# Mutating a minibinder against a HAD hydrolase-like protein

A tyrosine sits amid a helical patch on our target, a HAD hydrolase-like protein from Lapidilactobacillus, with greasy and polar side chains around it. Our binder has 87 residues.

Target sequence: MIKNLIWDYDGTLYDTYPKMLHCLHQALADFGQTSLNRDELYRLIKIKSIRFALNYYQQVYGIPADQVNQRLHSYMRAPDALVVKPFAGVAAVLRQVVAAGGVNLLETHNNHEAIAQMEQDGLWQYFAGGITADDDFPRKPDPTGLNALVAQHRLHPAQTVMVGDRRLDIEAGTAATLPTIYFDPDHFTDAPMATYTVDQIAAISPLLTAAEPGDFFELVRKF

Starting binder: MSLLGKFVTIMAELMGVSPFAIFHELMPDDIPFEDVKSFFQDEENVEEMLEEAKKLAKKYDGTEENFKEVMKEMREKLKERMKEKKQ

Predicted starting complex, target first:
């Protein structure tokens, strides 16, 4: 029975990609790259990374990756930047875990501002802790952060699931010997090895009441 | 355009796909980008990889499945050549 969830932040708890894409598109345009396919760029940064996309534009088009990255961060901090909100269903799932006596934990490459945002939105109260970029762990897909969270909180690995929207999250969970939930709202199908795949956060809820991870196949889009 | 960018563009032309698609599939997940970048800064390495790319592009049949197979072989050749240069 699933009891504990370890969560990624970007693209899993919070719908951060629209803002990231908008700001990245603008930063690339400032340095002369105005012929962009937004869907292609979204897929690239989601499946690979922003750094990977910057390297591509640098190698192929001569766009200065570090300066674009600096401009990107400037745009993301602008007062008129797009508002980032939790995905629908996140609060309900977090509450359900706690109400059942389970634990929510965070594992993100984002910094401490992710936690600050969750505090403002009243979501951090459902978490027992987490690891951010500020905590000096090897980045996913290295399982070290997940292993540390499981040990620190004395969690049962077979009852603890890594939830993420990117292949690296699923690989990290698998390397930590945890079941995994791949949140794939865009149907990229980039992590088919996940224990479960959902396209809505609310679809996690039935998994928390199942006797075994595979017993509620009809409630999970992929078994 | 760097030498890596030139390689990517030429291979894309040979296969009739976008340079984006080549770059996306070429980069190994298990090797730091800076190591791949450094490897492609040597013109001899680029020429050797272009010879491999020409051979592999002839195997390409235009389907997505075959594209992934061709690029997997290309990544394996890249890794092999990088190991040889470290010795």
């Amino acid at each position: 029975m699933i009891k504990n969830l370890i969560w990624d932040y970007d693209g899993t708890l919070y719908d951060t990609y629209p803002k990231m894409l908008h700001c990245l598109h603008q930063a690339l345009a400032d340095f002369g790259q105005t012929s962009l396919n937004r869907d292609e760029l979204y897929r690239l940064i989601k499946i690979k990374s922003i750094r990977f996309a910057l390297n591509y534009y640098q190698q192929v088009y001569g766009i200065p990756a570090d300066q674009v990255n600096q401009r990107l961060h400037s745009y993301m901090r602008a007062p008129d930047a797009l508002v980032v909100k939790p995905f629908a269903g996140v609060a309900a799932v977090l509450r359900q875990v706690v109400a059942a006596g389970g634990v929510n934990l965070l594992e993100t490459h984002n910094n401490h501002e992710a936690i600050a945002q969750m505090e403002q939105d009243g979501l951090w109260q459902y978490f027992a802790g987490g690891i951010t970029a500020d905590d000096d762990f090897p980045r996913k897909p290295d399982p070290t952060g997940l292993n540390a969270l499981v040990a620190q909180h004395r969690l049962h690995p077979a009852q603890t699931v890594m939830v993420g929207d990117r292949r690296l999250d699923i690989e990290a969970g698998t390397a930590a010997t945890l079941p995994t939930i791949y949140f794939d709202p865009d149907h990229f199908t980039d992590a088919p090895m996940a224990t479960y795949t959902v396209d809505q956060i609310a679809a996690i809820s039935p998994l928390l009441t199942a006797a075994e991870p595979g017993d509620f196949f009809e409630l999970v889009r992929k078994f | 355009m760097s030498l890596l960018g030139k390689f990517v563009t030429i291979m894309a032309e040979l296969m009739g796909v976008s340079p984006f698609a080549i770059f996306h599939e070429l980069m190994p997940d298990d090797i730091p980008f800076e190591d791949v970048k450094s490897f492609f800064q040597d013109e001899e390495n680029v020429e050797e990889m272009l010879e491999e790319a020409k051979k592999l592009a002839k195997k390409y049949d235009g389907t997505e499945e075959n594209f992934k197979e061709v690029m997997k072989e290309m990544r394996e050749k890249l890794k092999e050549r990088m190991k040889e240069k470290k010795q």

That tyrosine is target Y56. Each variant mutates the incumbent, the best binder so far. Every structure and every effect on binding here comes from computation, with nothing measured.

## S2->I and L4->F

Problem: Is this variant predicted to bind more tightly or more loosely than the incumbent?

Solution: More loosely. Binder S2, in the opening loop, hydrogen-bonds to the backbone and side chain of target Q59. Isoleucine keeps only a touch, while F4 meets Q59 as leucine did. The lost bonds may explain the drop, though neither mutation is isolated.

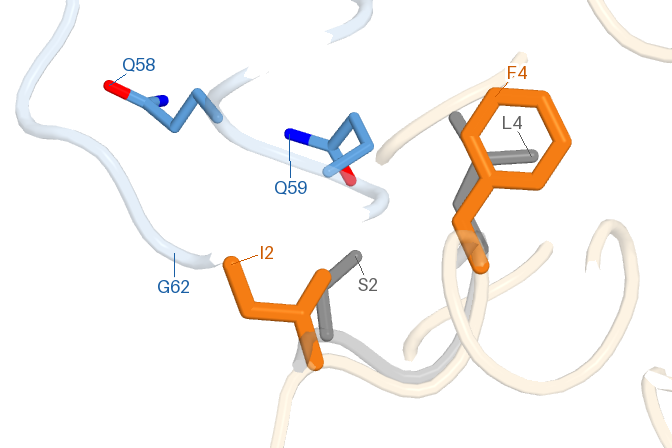
S2->I and L4->F near target Q58, Q59 and G62, with old side chains gray, new ones orange and target residues blue. The close-ups each come from a single predicted structure, whose polar contacts are dashed; the text goes by what most predictions agree on, which may be fewer bonds.

## F20->V and F33->K

Problem: Does this pair favour binding or disfavour it?

Solution: It strongly disfavours predicted binding, and no reliable pose emerges. Binder F20, in helix 2, lies against target E40, L44 and Y56, and binder F33, in helix 3, against target N55 and Q59. A short valine or a charged lysine probably cannot replace such a broad ring.

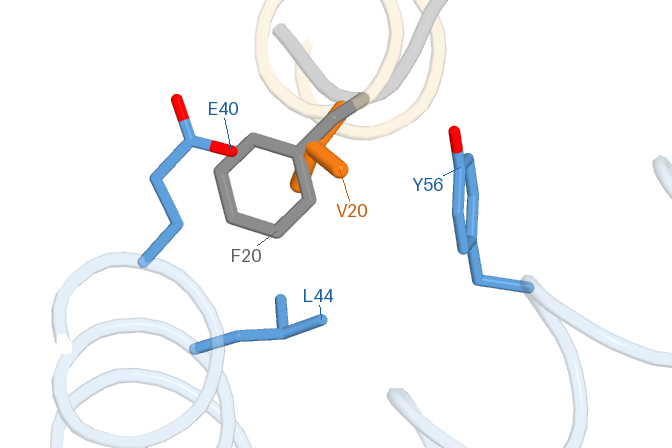
F20->V beside target E40, L44 and Y56.

## F40->M and F67->K

Problem: What would you expect these mutations to do to binding, if anything?

Solution: Probably nothing, by the prediction. These positions, in binder helices 3 and 5, have no lasting contact with the target before or after. The starting design remains the incumbent.

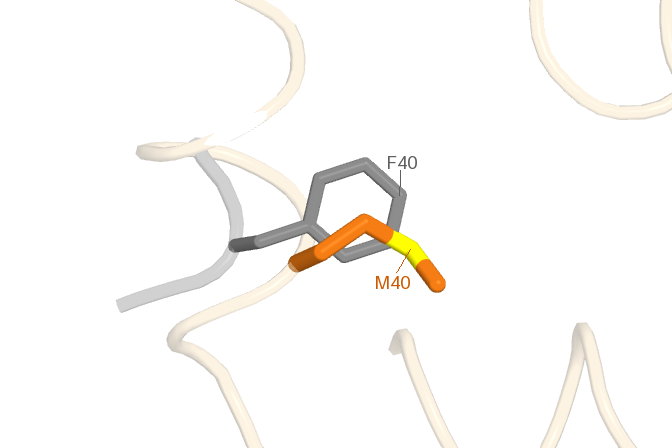
F40->M, with no target residue near enough to draw.

## L4->F and K37->Y

Problem: Is this variant predicted to bind more strongly?

Solution: No, it appears to bind far more weakly. Binder K37, in helix 3, only grazes target Q58 and Q59. Now Y37 and F4 both press on Q59, and binder S2 stops nestling against it. The added rings may crowd this glutamine.

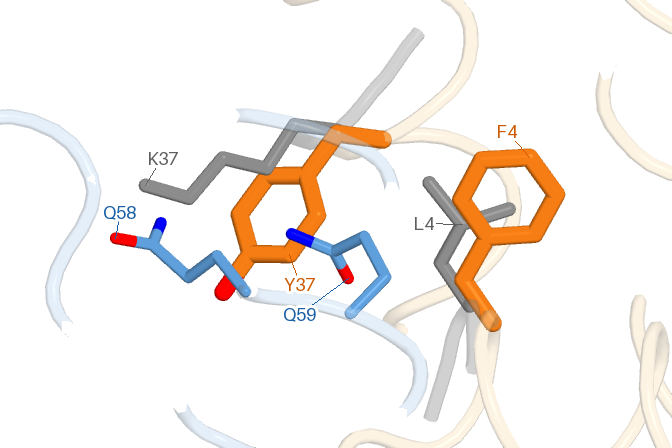
K37->Y and L4->F beside target Q58 and Q59.

## L4->K

Problem: Is this mutation affinity-enhancing, affinity-reducing or affinity-neutral?

Solution: Sharply affinity-reducing in the model, with no trustworthy placement. Binder L4, in helix 1, rests against target Q59. Glutamine is polar but uncharged, so lysine finds no salt bridge there. Leucine's compact, greasy shape seems a better fit.

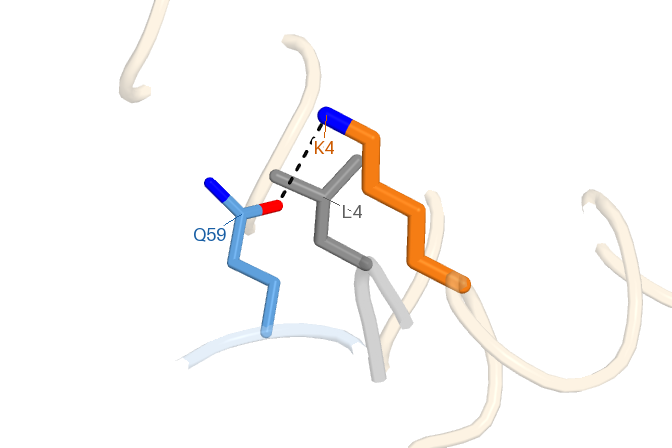
L4->K beside target Q59.

## F23->W and D61->N

Problem: Would this variant hold the target more tightly or more loosely?

Solution: More tightly, as computed, and both mutations join the incumbent. Binder F23, in helix 2, contacts target F52, N55, Y56 and Q59. Tryptophan keeps these and adds a hydrogen bond to the backbone of F52, using a ring NH that phenylalanine lacks. Nearby, binder P19 reaches target Y56, and binder H24 shifts from target K48 to L44. Loop position 61 stays clear of the target, so W23 is the likelier cause, though unproven.

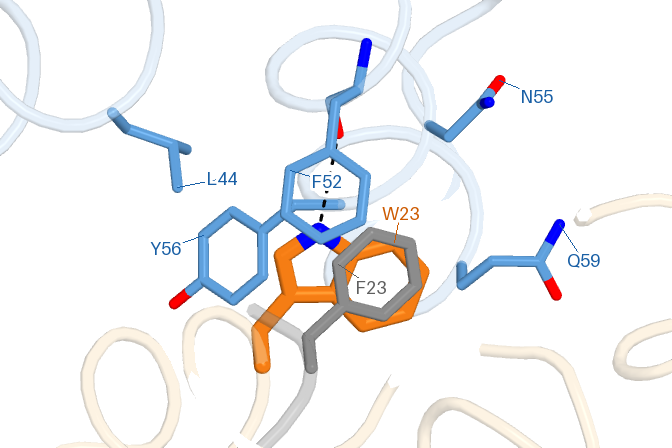
F23->W among target L44, F52, N55, Y56 and Q59.

## W23->V and D29->Q

Problem: Is binding favoured or disfavoured here?

Solution: Heavily disfavoured in the prediction, which cannot settle on a pose. Valine has neither tryptophan's broad face nor its side-chain donor. Neutral glutamine cannot keep the salt bridge between the binder's loop residue D29 and target K48. Either loss could matter.

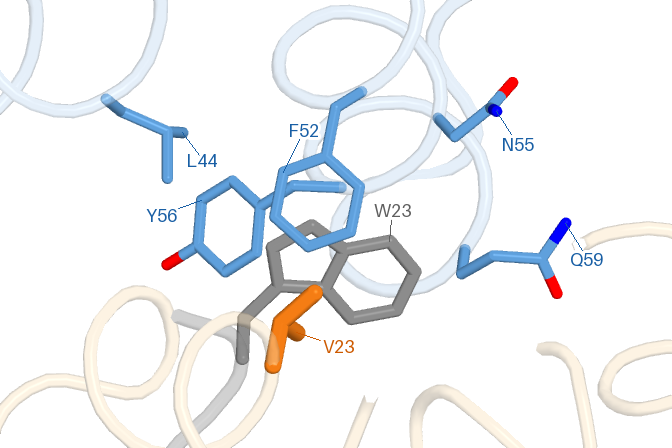
W23->V, laid onto the incumbent's pose, among target L44, F52, N55, Y56 and Q59.

## P19->F

Problem: What effect on binding strength would you expect?

Solution: Probably a severe weakening; the modelled binder has no dependable position. Binder P19, early in helix 2, sits against target Y56. Phenylalanine may be too bulky there, or proline's rigidity may help shape the start of the helix.

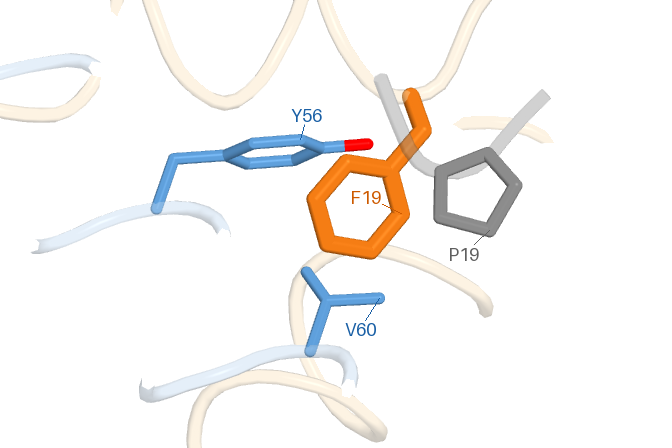
P19->F near target Y56 and V60.

## L4->R and K37->G

Problem: Does the model predict stronger binding for this pair?

Solution: No, much weaker, and the pose is uncertain. Arginine, like lysine earlier, puts a long, charged side chain where leucine met target Q59. Glycine gives up only a glancing contact with Q59, but could also loosen binder helix 3.

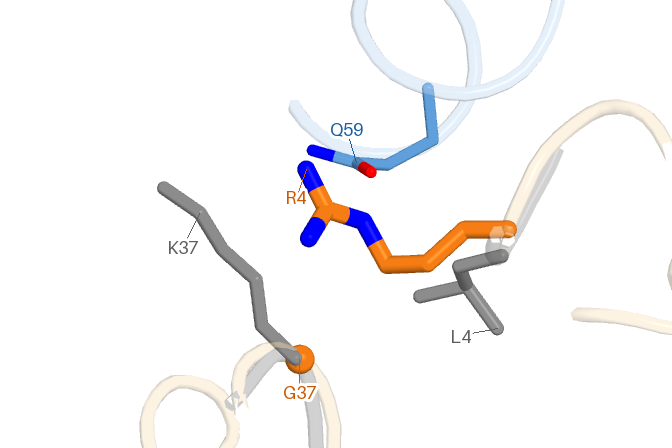
L4->R and K37->G, laid onto the incumbent's pose, near target Q59.

## S2->N and F33->H

Problem: Do these mutations enhance affinity, reduce it or leave it alone?

Solution: They greatly reduce predicted affinity, leaving no convincing complex. Asparagine can hydrogen-bond, but may not match serine's close fit to target Q59. Histidine offers a smaller, more polar ring to target N55 and Q59. We cannot divide the blame.

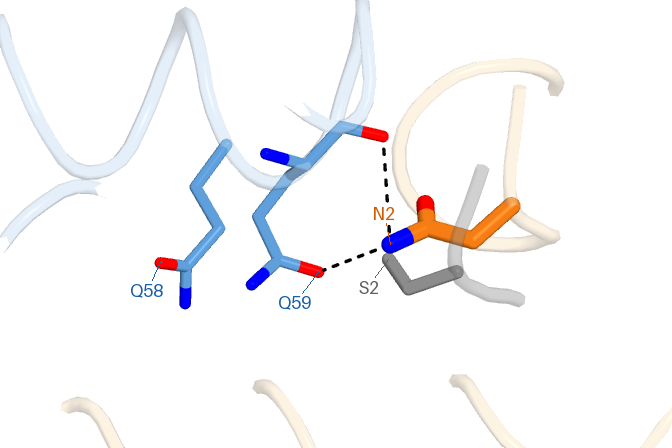
S2->N near target Q58 and Q59.

## T9->D and W23->V

Problem: Tighter or looser than the incumbent?

Solution: Far looser, as modelled, with no reliable docking. Binder T9, in helix 1, just brushes target V60, a greasy neighbour for aspartate's charge. Valine at binder position 23 has now featured in both this collapse and an earlier one, which points to losing tryptophan without isolating it.

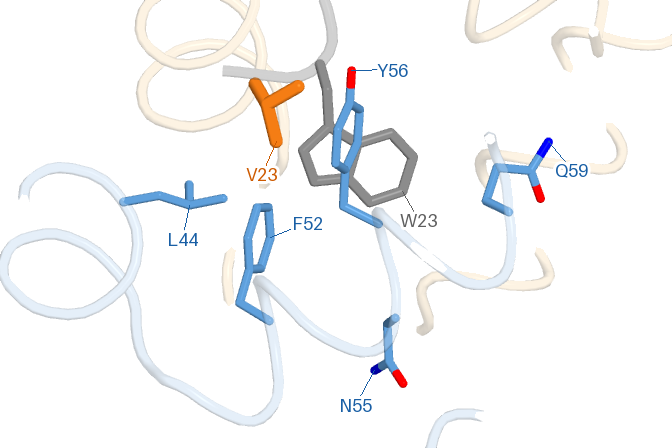
W23->V among target L44, F52, N55, Y56 and Q59.

## K37->V

Problem: Does this mutation work for binding or against it?

Solution: Neither, the prediction suggests, so the incumbent stays. Lysine and valine both merely skim target Q59, and the charge at this edge seems dispensable.

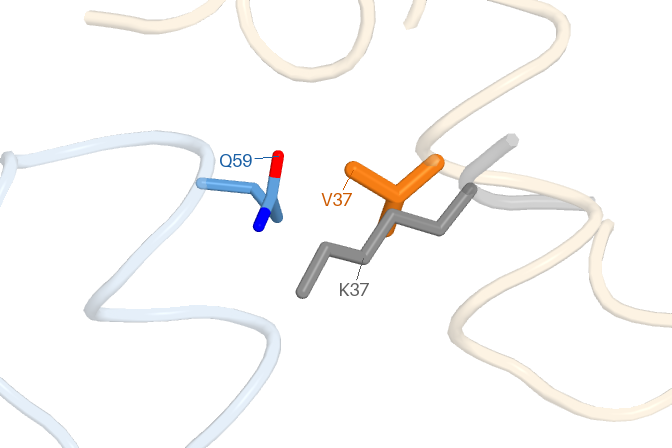
K37->V near target Q59.

## H24->F and V46->F

Problem: What should these phenylalanines do to binding, if anything?

Solution: They are predicted to strengthen it, and both are carried forward. Binder H24, in helix 2, touches only target L44, whereas F24 spreads across R43, L44, I47 and K48. A nonpolar ring plausibly suits leucine, isoleucine and the hydrocarbon stems of arginine and lysine. Position 46, in binder helix 4, makes no persistent target contact, though an indirect contribution remains possible.

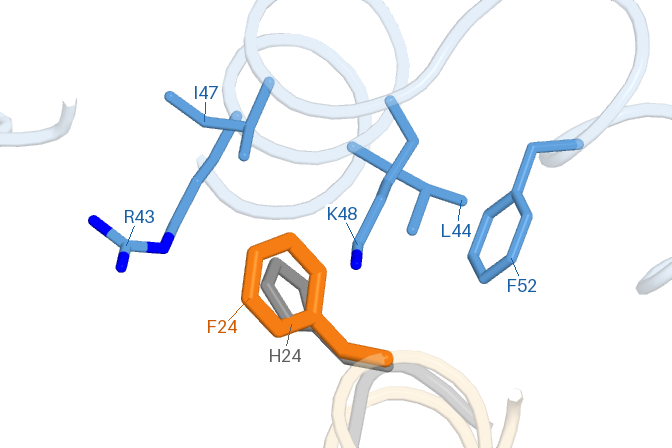
H24->F among target R43, L44, I47, K48 and F52.

## F20->L and F24->M

Problem: Is this variant expected to bind more strongly?

Solution: No, it appears comparable and is not kept. L20 retains target E40, L44 and Y56, gaining a hydrogen bond from its backbone to Y56 but losing Y57. M24 retains target L44, I47 and K48 but loses R43. Binder S18 also gives up a hydrogen bond to target E40. Apparently, sizeable greasy side chains can serve here without rings.

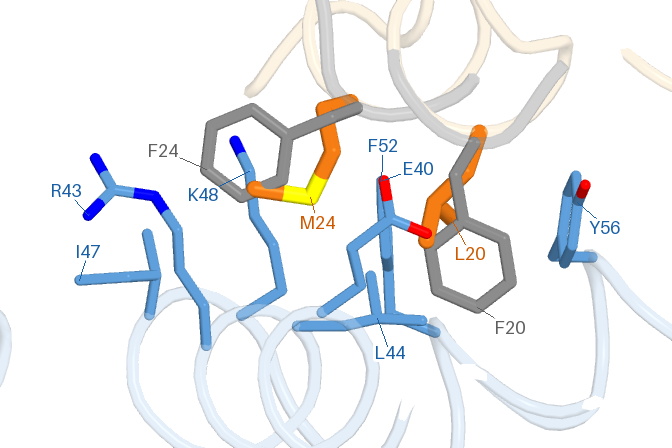
F24->M and F20->L near target E40, R43, L44, I47, K48, F52 and Y56.

## F20->M

Problem: How would you categorise this mutation's effect on affinity?

Solution: Affinity-enhancing, as computed, and it enters the incumbent. Methionine keeps phenylalanine's contacts with target E40, L44, Y56 and Y57 and also reaches L41. Its flexible chain may fill the space better. Phenylalanine reaches L41 in some other variants, so that contact alone is an incomplete explanation.

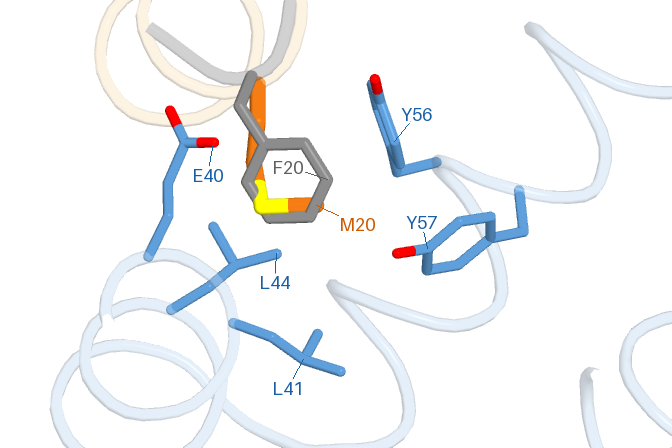
F20->M among target E40, L41, L44, Y56 and Y57.

## W23->F and F24->W

Problem: Does exchanging these rings tighten or loosen binding?

Solution: It loosens predicted binding. F23 loses the hydrogen bond to target F52 and the contact with Q59, while W24 touches only the residues that F24 already did. Binder M20 also slips from target L41, though its backbone gains a hydrogen bond to Y56. Tryptophan seems more useful at position 23.

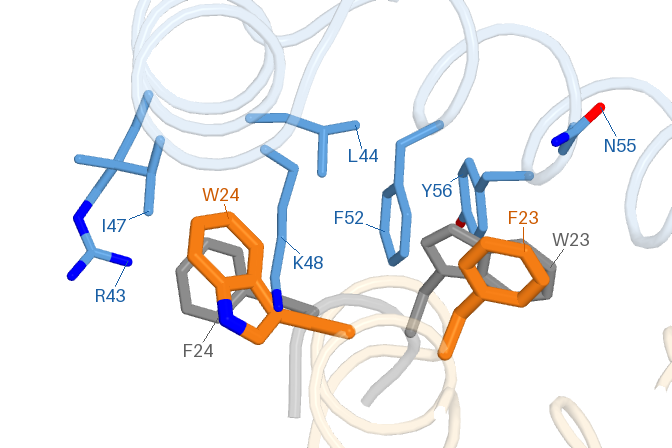
F24->W and W23->F near target R43, L44, I47, K48, F52, N55 and Y56.

## M20->F and W23->L

Problem: Does this combination favour or disfavour binding?

Solution: The model disfavours it by a wide margin. F20 touches the same target residues as methionine, but undoes an earlier gain. L23 keeps target F52 and Y56 while losing N55, Q59 and the hydrogen bond, which probably adds to the damage.

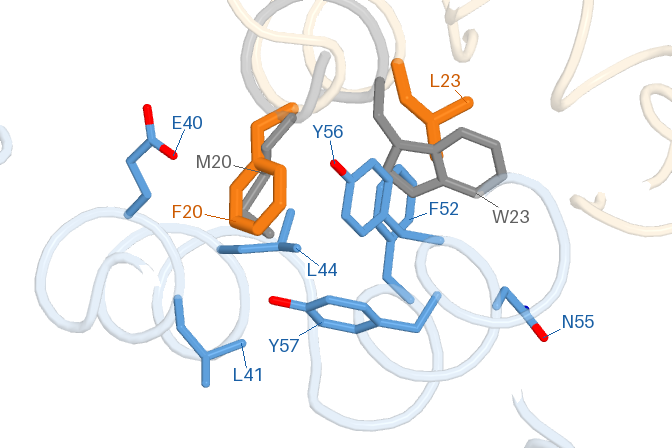
M20->F and W23->L near target E40, L41, L44, F52, N55, Y56 and Y57.

## D29->E

Problem: What do you expect from lengthening this acid?

Solution: Probably no change in modelled binding, so D29 stays. Glutamate keeps the salt bridge to target K48; the binder's loop and the flexible lysine presumably absorb the extra length.

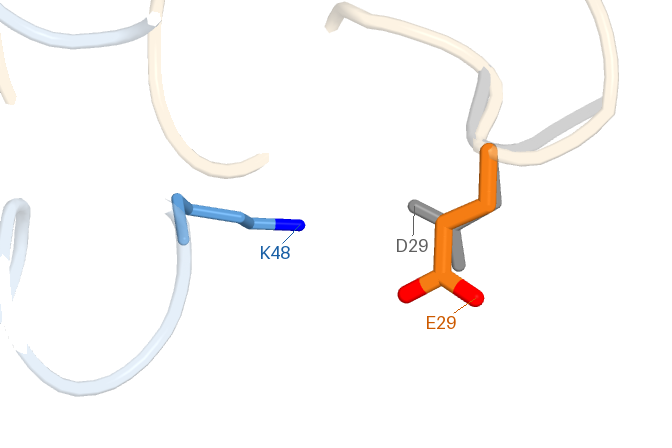
D29->E beside target K48.

## What this target wants from a binder

The best design carries F20->M, F23->W, H24->F, V46->F and D61->N. It is predicted to bind far better than the start, with a confidently modelled interface.

Final binder: MSLLGKFVTIMAELMGVSPMAIWFELMPDDIPFEDVKSFFQDEENFEEMLEEAKKLAKKYNGTEENFKEVMKEMREKLKERMKEKKQ

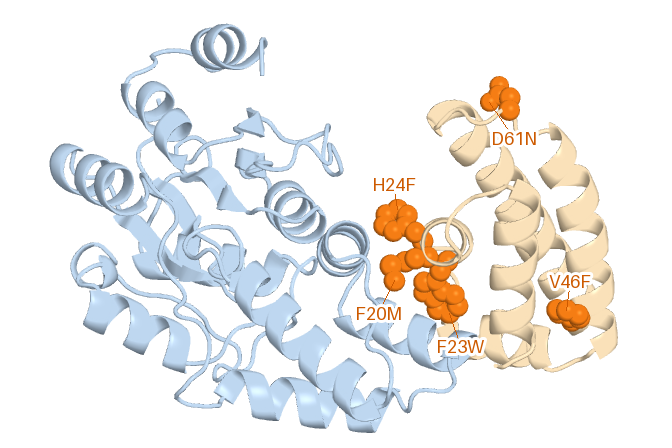
The final complex, with the target pale blue, the binder pale orange and side chains that differ from the start as orange spheres.

The predictions favour a greasy face on binder helix 2. Methionine at 20 fits among target L41, L44, Y56 and Y57. Tryptophan at 23 covers target F52, N55, Y56 and Q59 while hydrogen-bonding to the backbone of F52. Phenylalanine at 24 spans target R43, L44, I47 and K48, and proline at 19 rests on target Y56.

Around this core, they favour keeping binder S2, L4 and F33 against target Q59, and an acid of either length at 29 facing target K48. They disfavour positive charge at binder position 4, phenylalanine at 19, and variants that shrink position 23, put valine at 20 or add rings around target Q59. Much of this rests on paired mutations, so individual roles remain inferences.